User: What is the target, and where is the site?

Model: It is a Chitinophaga protein annotated as Activator of Hsp90 ATPase homolog 1-like, possibly just one domain. The site spans strands, a loop and helical stretches.

User: Here is the target: MDRIRCYFTVNGVSKEVIFQKLPHQPRVLAEVDDVQLEFELVPEEGAHICGQAQSVTSALTDRLEKVIKQYFS
And the starting antibody Fv: VH: EVQLVESGGGLVQPGGSLRLSCAASGFTYSSTYIHWVRQAPGKGLEWVASIYRSGSYTYYADSVKGRFTISADTSKNTAYLQMNSLRAEDTAVYYCARDTRLGSSRKKMYWGQGTLVTVSS VL: DIQMTQSPSSLSASVGDRVTITCRASQSIEDYLAWYQQKPGKAPKLLIYSADSLESGVPSRFSGSRSGTDFTLTISSLQPEDFATYYCQQSYEYPYTFGQGTKVEIK

Model: Numbering runs sequentially along each chain, and residues without VH or VL belong to the target. Every structure, gain, loss and tie here is computed, not measured. The starting design has no reliable pose, so its contacts are unknown.

User: Round one is VL Y96→V, in CDR-L3. Would the predictions make me regret ordering it?

Model: Probably; predicted binding gets worse. The pose stays uncertain, leaving the cause unclear.

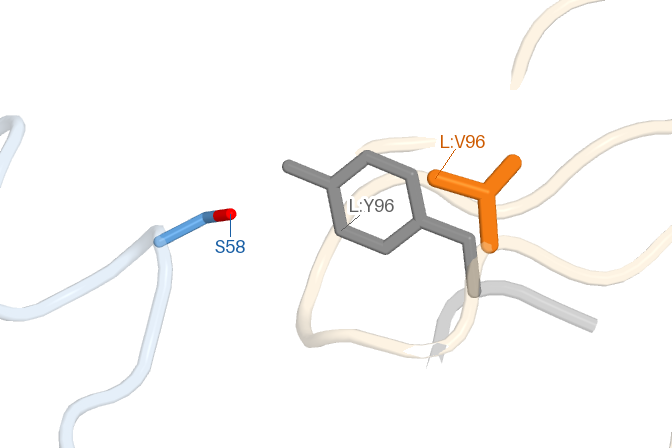
VL Y96→V near S58, with the old side chain gray, the new one orange and target residues blue. In every panel, a dashed line is a polar contact in that particular model; the text goes by what most predictions agree on, which may be fewer bonds.

User: Determine whether predicted binding rises after VH Y33→I + VH Y59→F, in CDR-H1 and CDR-H2.

Model: No, it falls. Both lose a hydroxyl, but neither mutation can be singled out.

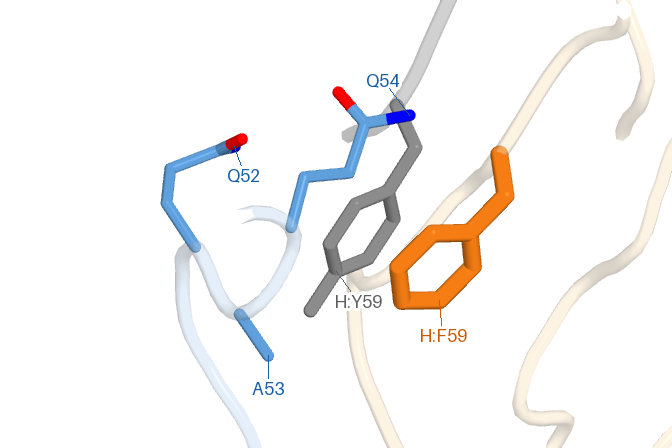
VH Y59→F with Q52, A53 and Q54.

User: Is VH Y59→L + VL S91→R, in CDR-H2 and CDR-L3, predicted to be neutral?

Model: No, it's detrimental. There is still no dependable pose to explain why.

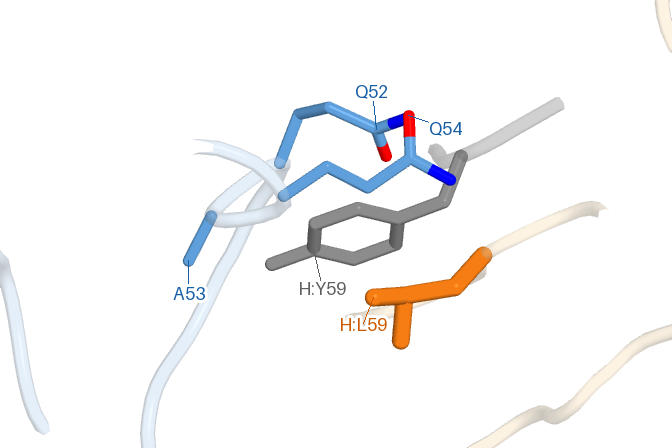
VH Y59→L with Q52, A53 and Q54.

User: Does VH S104→Y, in CDR-H3, push predicted affinity up or down?

Model: Neither, it seems. The pose remains unsettled, and serine stays.

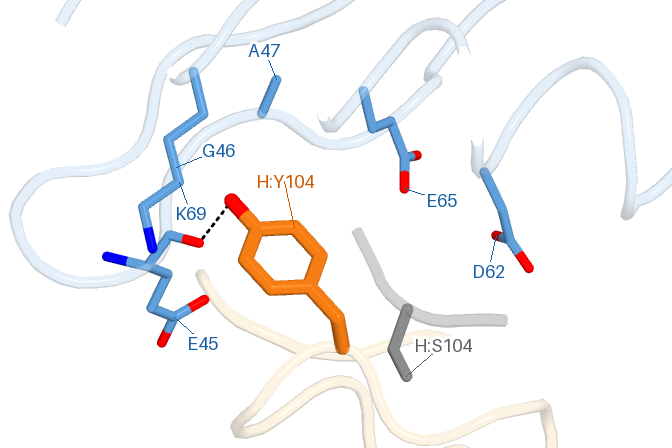
VH S104→Y near E45, D62 and E65.

User: Would VL Y32→F, in CDR-L1, count as affinity-maturing?

Model: No, it erodes predicted affinity. Only the hydroxyl is removed, hinting that it matters, though the pose is unresolved.

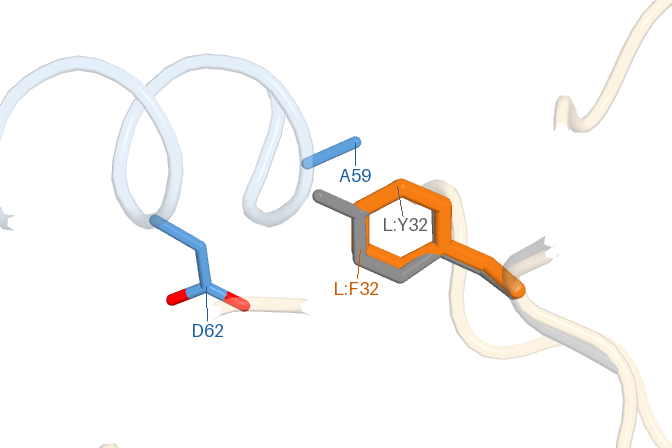
VL Y32→F with A59 and D62.

User: Would I regret ordering VL Y32→G?

Model: Probably; modelled binding worsens. Glycine gives up the ring too, and again no clear pose emerges.

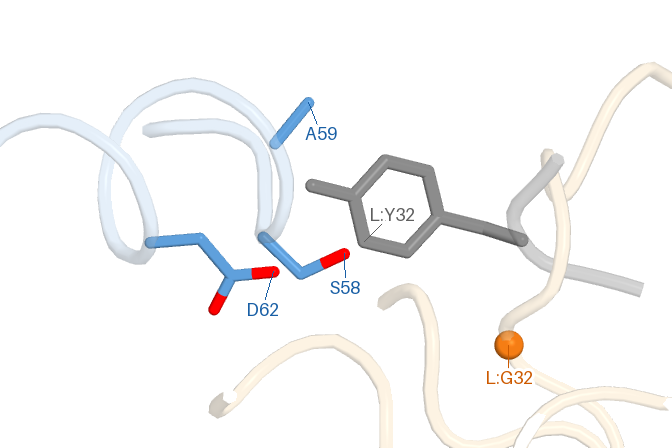
VL Y32→G with S58, A59 and D62.

User: Determine whether binding rises after VH L102→H, in CDR-H3.

Model: Yes, it is predicted to rise, making this the best design so far. A credible pose appears, yet the histidine holds no steady contact with the target. Any effect may be indirect, perhaps through loop shape.

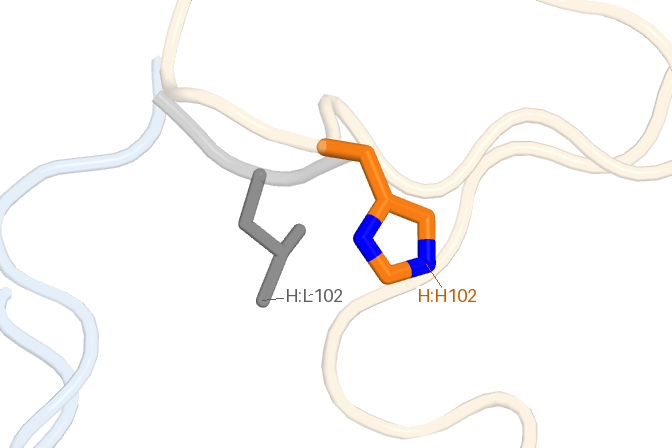
Close-up of VH L102→H.

User: Nearby, VH S105 has no lasting contact. Is VH S105→T neutral?

Model: Yes, about neutral in the predictions. Threonine makes no lasting contact either, so its extra methyl presumably adds little. Serine stays.

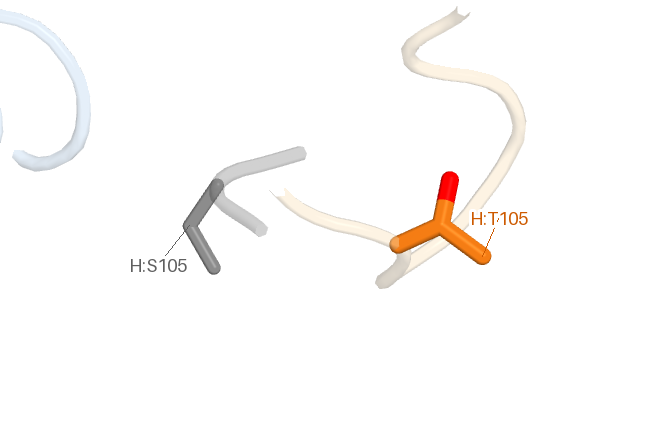
Close-up of VH S105→T.

User: VL Y32 now lies against S58, A59 and D62, hydrogen-bonding to D62 and the S58 backbone. The backbone of VL S91 also bonds to S58. Which way does VL Y32→N + VL S91→G push affinity?

Model: Far down, by prediction, and the pose becomes unreliable. Shortening VL Y32 could strip packing from the helix, but glycine might also loosen CDR-L3.

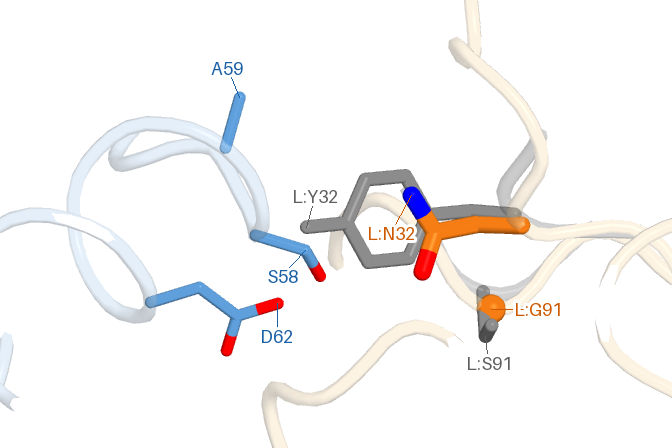
VL Y32→N + VL S91→G with S58, A59 and D62.

User: Would VL Y32→Q alone, replacing that same helix contact, mature affinity?

Model: No, predicted affinity erodes sharply, and no trustworthy pose remains. Glutamine can hydrogen-bond, but probably cannot replace a broad, rigid ring.

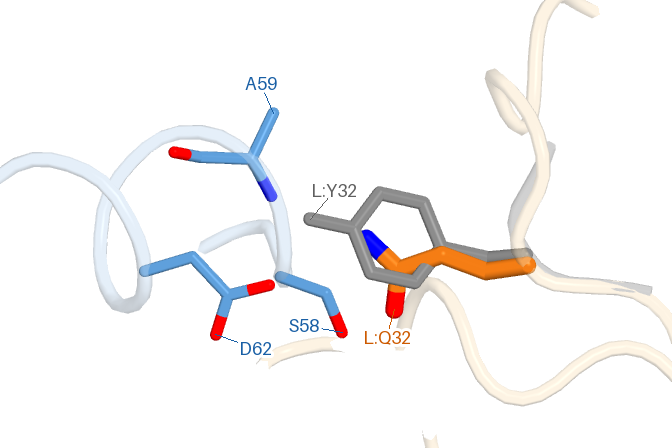
VL Y32→Q with S58, A59 and D62.

User: VH Y57, in CDR-H2, rests on C50 and G51. Would I regret ordering VH Y57→D?

Model: No, predicted binding improves greatly, and this becomes the best design so far. Aspartate keeps that packing and hydrogen-bonds to the backbone of Q52 and A53. A short carboxylate suits exposed backbone NH groups, which likely explains the gain. VH S56 also gains a bond to the C50 backbone and VL Y94 packs against A53, while VL Y32 loses its S58 backbone bond.

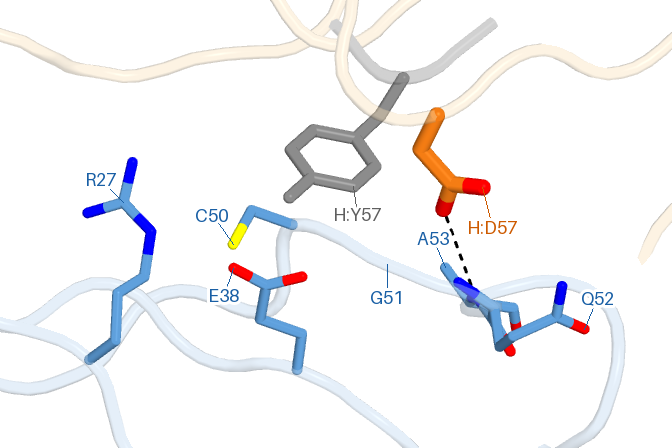
VH Y57→D with C50, G51, Q52 and A53.

User: VH Y59 packs against A53 and Q54 and bonds to the A53 backbone. Determine whether binding rises after VH Y59→W.

Model: No, it stays about flat in the model, so tyrosine remains. Tryptophan keeps the packing without the bond. The backbone bonds from VH S56 to C50 and VH D57 to A53 also go, so the contacts don't readily explain the tie.

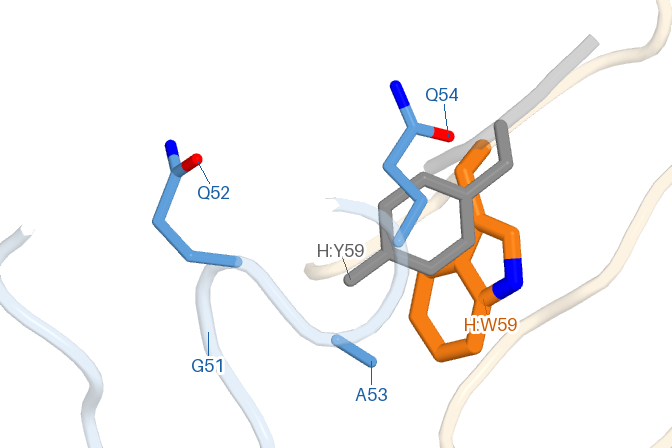
VH Y59→W with G51, Q52, A53 and Q54.

User: VH S104 now just grazes D62. Is VH S104→Y neutral on this background?

Model: No, it's predicted to be detrimental. Tyrosine reaches K66, but VH S56 loses its C50 bond, and VH D57 loses its G51 packing and Q52 bond. With a pose to disturb, the added bulk may shift CDR-H2 out of place.

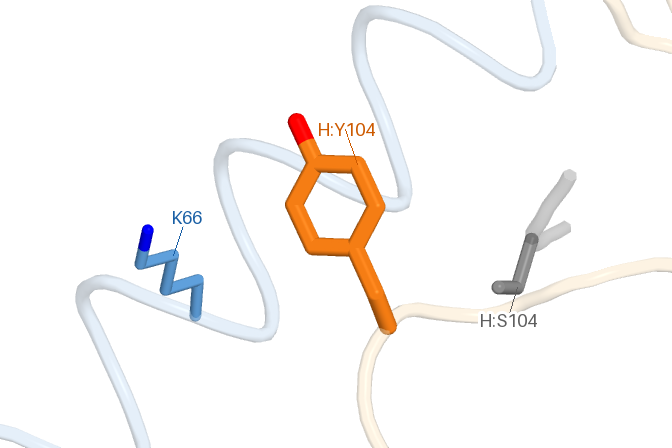
VH S104→Y with K66.

User: VH Y33 sits on I49, and VH H102 brushes I49 and E65. Does VH Y33→V + VH H102→F push affinity up or down?

Model: Steeply down in the predictions, with no convincing pose left. Valine may be too short for I49, and phenylalanine lacks histidine's polarity; their shares can't be separated.

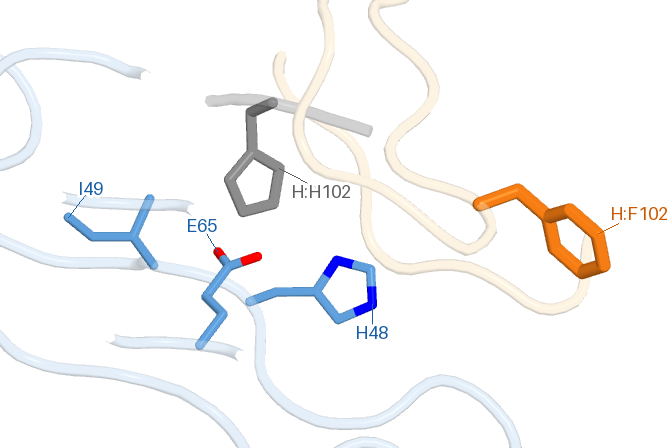
VH H102→F with H48, I49 and E65.

User: VL Y32 still covers S58, A59 and D62 and bonds to D62. Would VL Y32→N by itself mature affinity?

Model: No, computed affinity drops heavily and the pose is again uncertain, even with VL S91 intact. Since phenylalanine, glycine and glutamine also fare worse, the position seems to need both ring and hydroxyl.

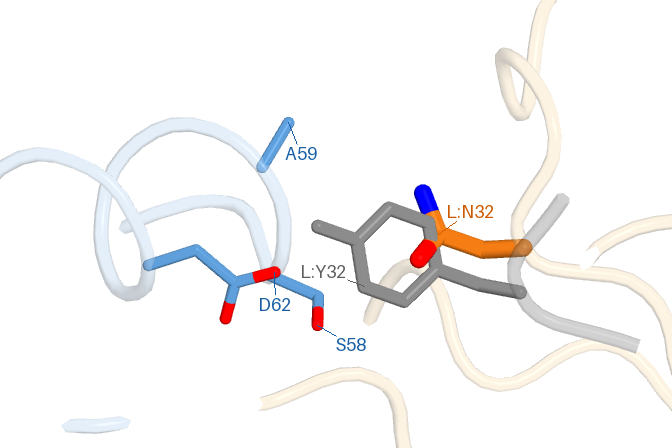
VL Y32→N with S58, A59 and D62.

User: Back to VH Y33, which leans on I49. Would I regret ordering VH Y33→I alone?

Model: Probably; predicted binding weakens. Isoleucine keeps no steady contact, suggesting that hydrophobicity without tyrosine's reach is not enough.

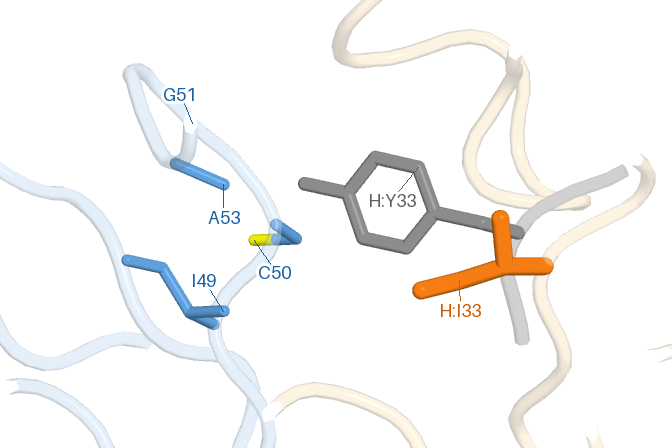
VH Y33→I with I49, C50, G51 and A53.

User: VH Y59 retains its A53 bond and its packing on A53 and Q54, while VL E93, in CDR-L3, only skims T57. Determine whether binding rises after VH Y59→L + VL E93→L.

Model: Yes, predicted binding rises greatly, and both are kept. VH L59 packs only on Q54, and VL L93 settles against T57. VH R106 gains packing on T61 and a salt bridge to E65, and VL Y32 regains its S58 backbone bond. Leucine may suit T57's methyl group better than glutamate does, but neither mutation is tested alone, so credit stays with the pair.

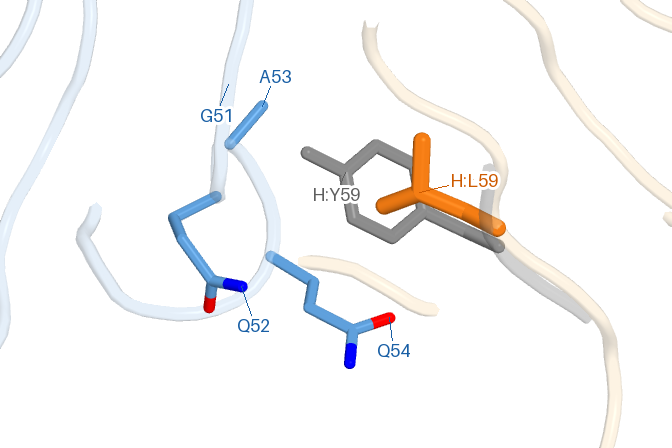
VH Y59→L with G51, Q52, A53 and Q54.

User: Which design is best overall?

Model: That last one, carrying VH Y57→D + VH Y59→L + VH L102→H + VL E93→L. It has a confidently modelled interface and far better predicted binding than the start.

Its sequence: VH: EVQLVESGGGLVQPGGSLRLSCAASGFTYSSTYIHWVRQAPGKGLEWVASIYRSGSDTLYADSVKGRFTISADTSKNTAYLQMNSLRAEDTAVYYCARDTRHGSSRKKMYWGQGTLVTVSS VL: DIQMTQSPSSLSASVGDRVTITCRASQSIEDYLAWYQQKPGKAPKLLIYSADSLESGVPSRFSGSRSGTDFTLTISSLQPEDFATYYCQQSYLYPYTFGQGTKVEIK

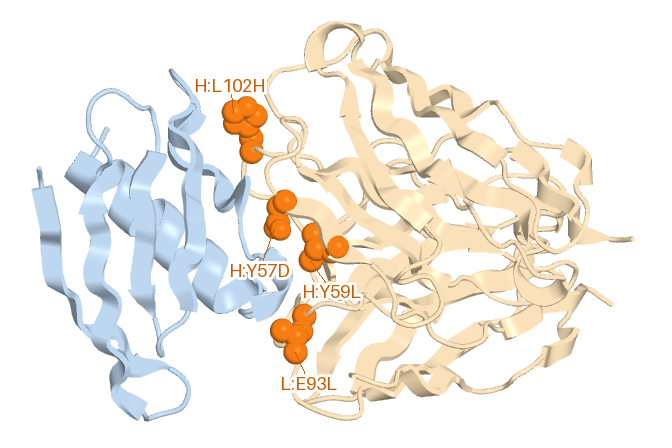
The final complex, target pale blue and binder pale orange, with changed side chains as orange spheres.

User: What does this target want from a binder?

Model: The predictions favor tyrosine at VL 32, packing along S58, A59 and D62 with hydrogen bonds, and aspartate at VH 57 for the Q52 and A53 backbone. They favor tyrosine at VH 33 to reach I49, histidine over leucine at VH 102, and paired leucines at VH 59 and VL 93 against Q54 and T57.

Other modelled contacts are untested individually. Arginines meet the acidic residues: VH R53 pairs with E40, and VH R106 with D62 and E65. VH Y29, T32 and Y52 lie on the strands, and VH S56 bonds to the C50 backbone. The backbones of VL S91 and Y92 hold S58, while VL Y94 covers A53 and Q54.

The predictions argue against shrinking VL Y32 or VH Y33, and against adding bulk at VH 104, where one new contact comes with several lost elsewhere.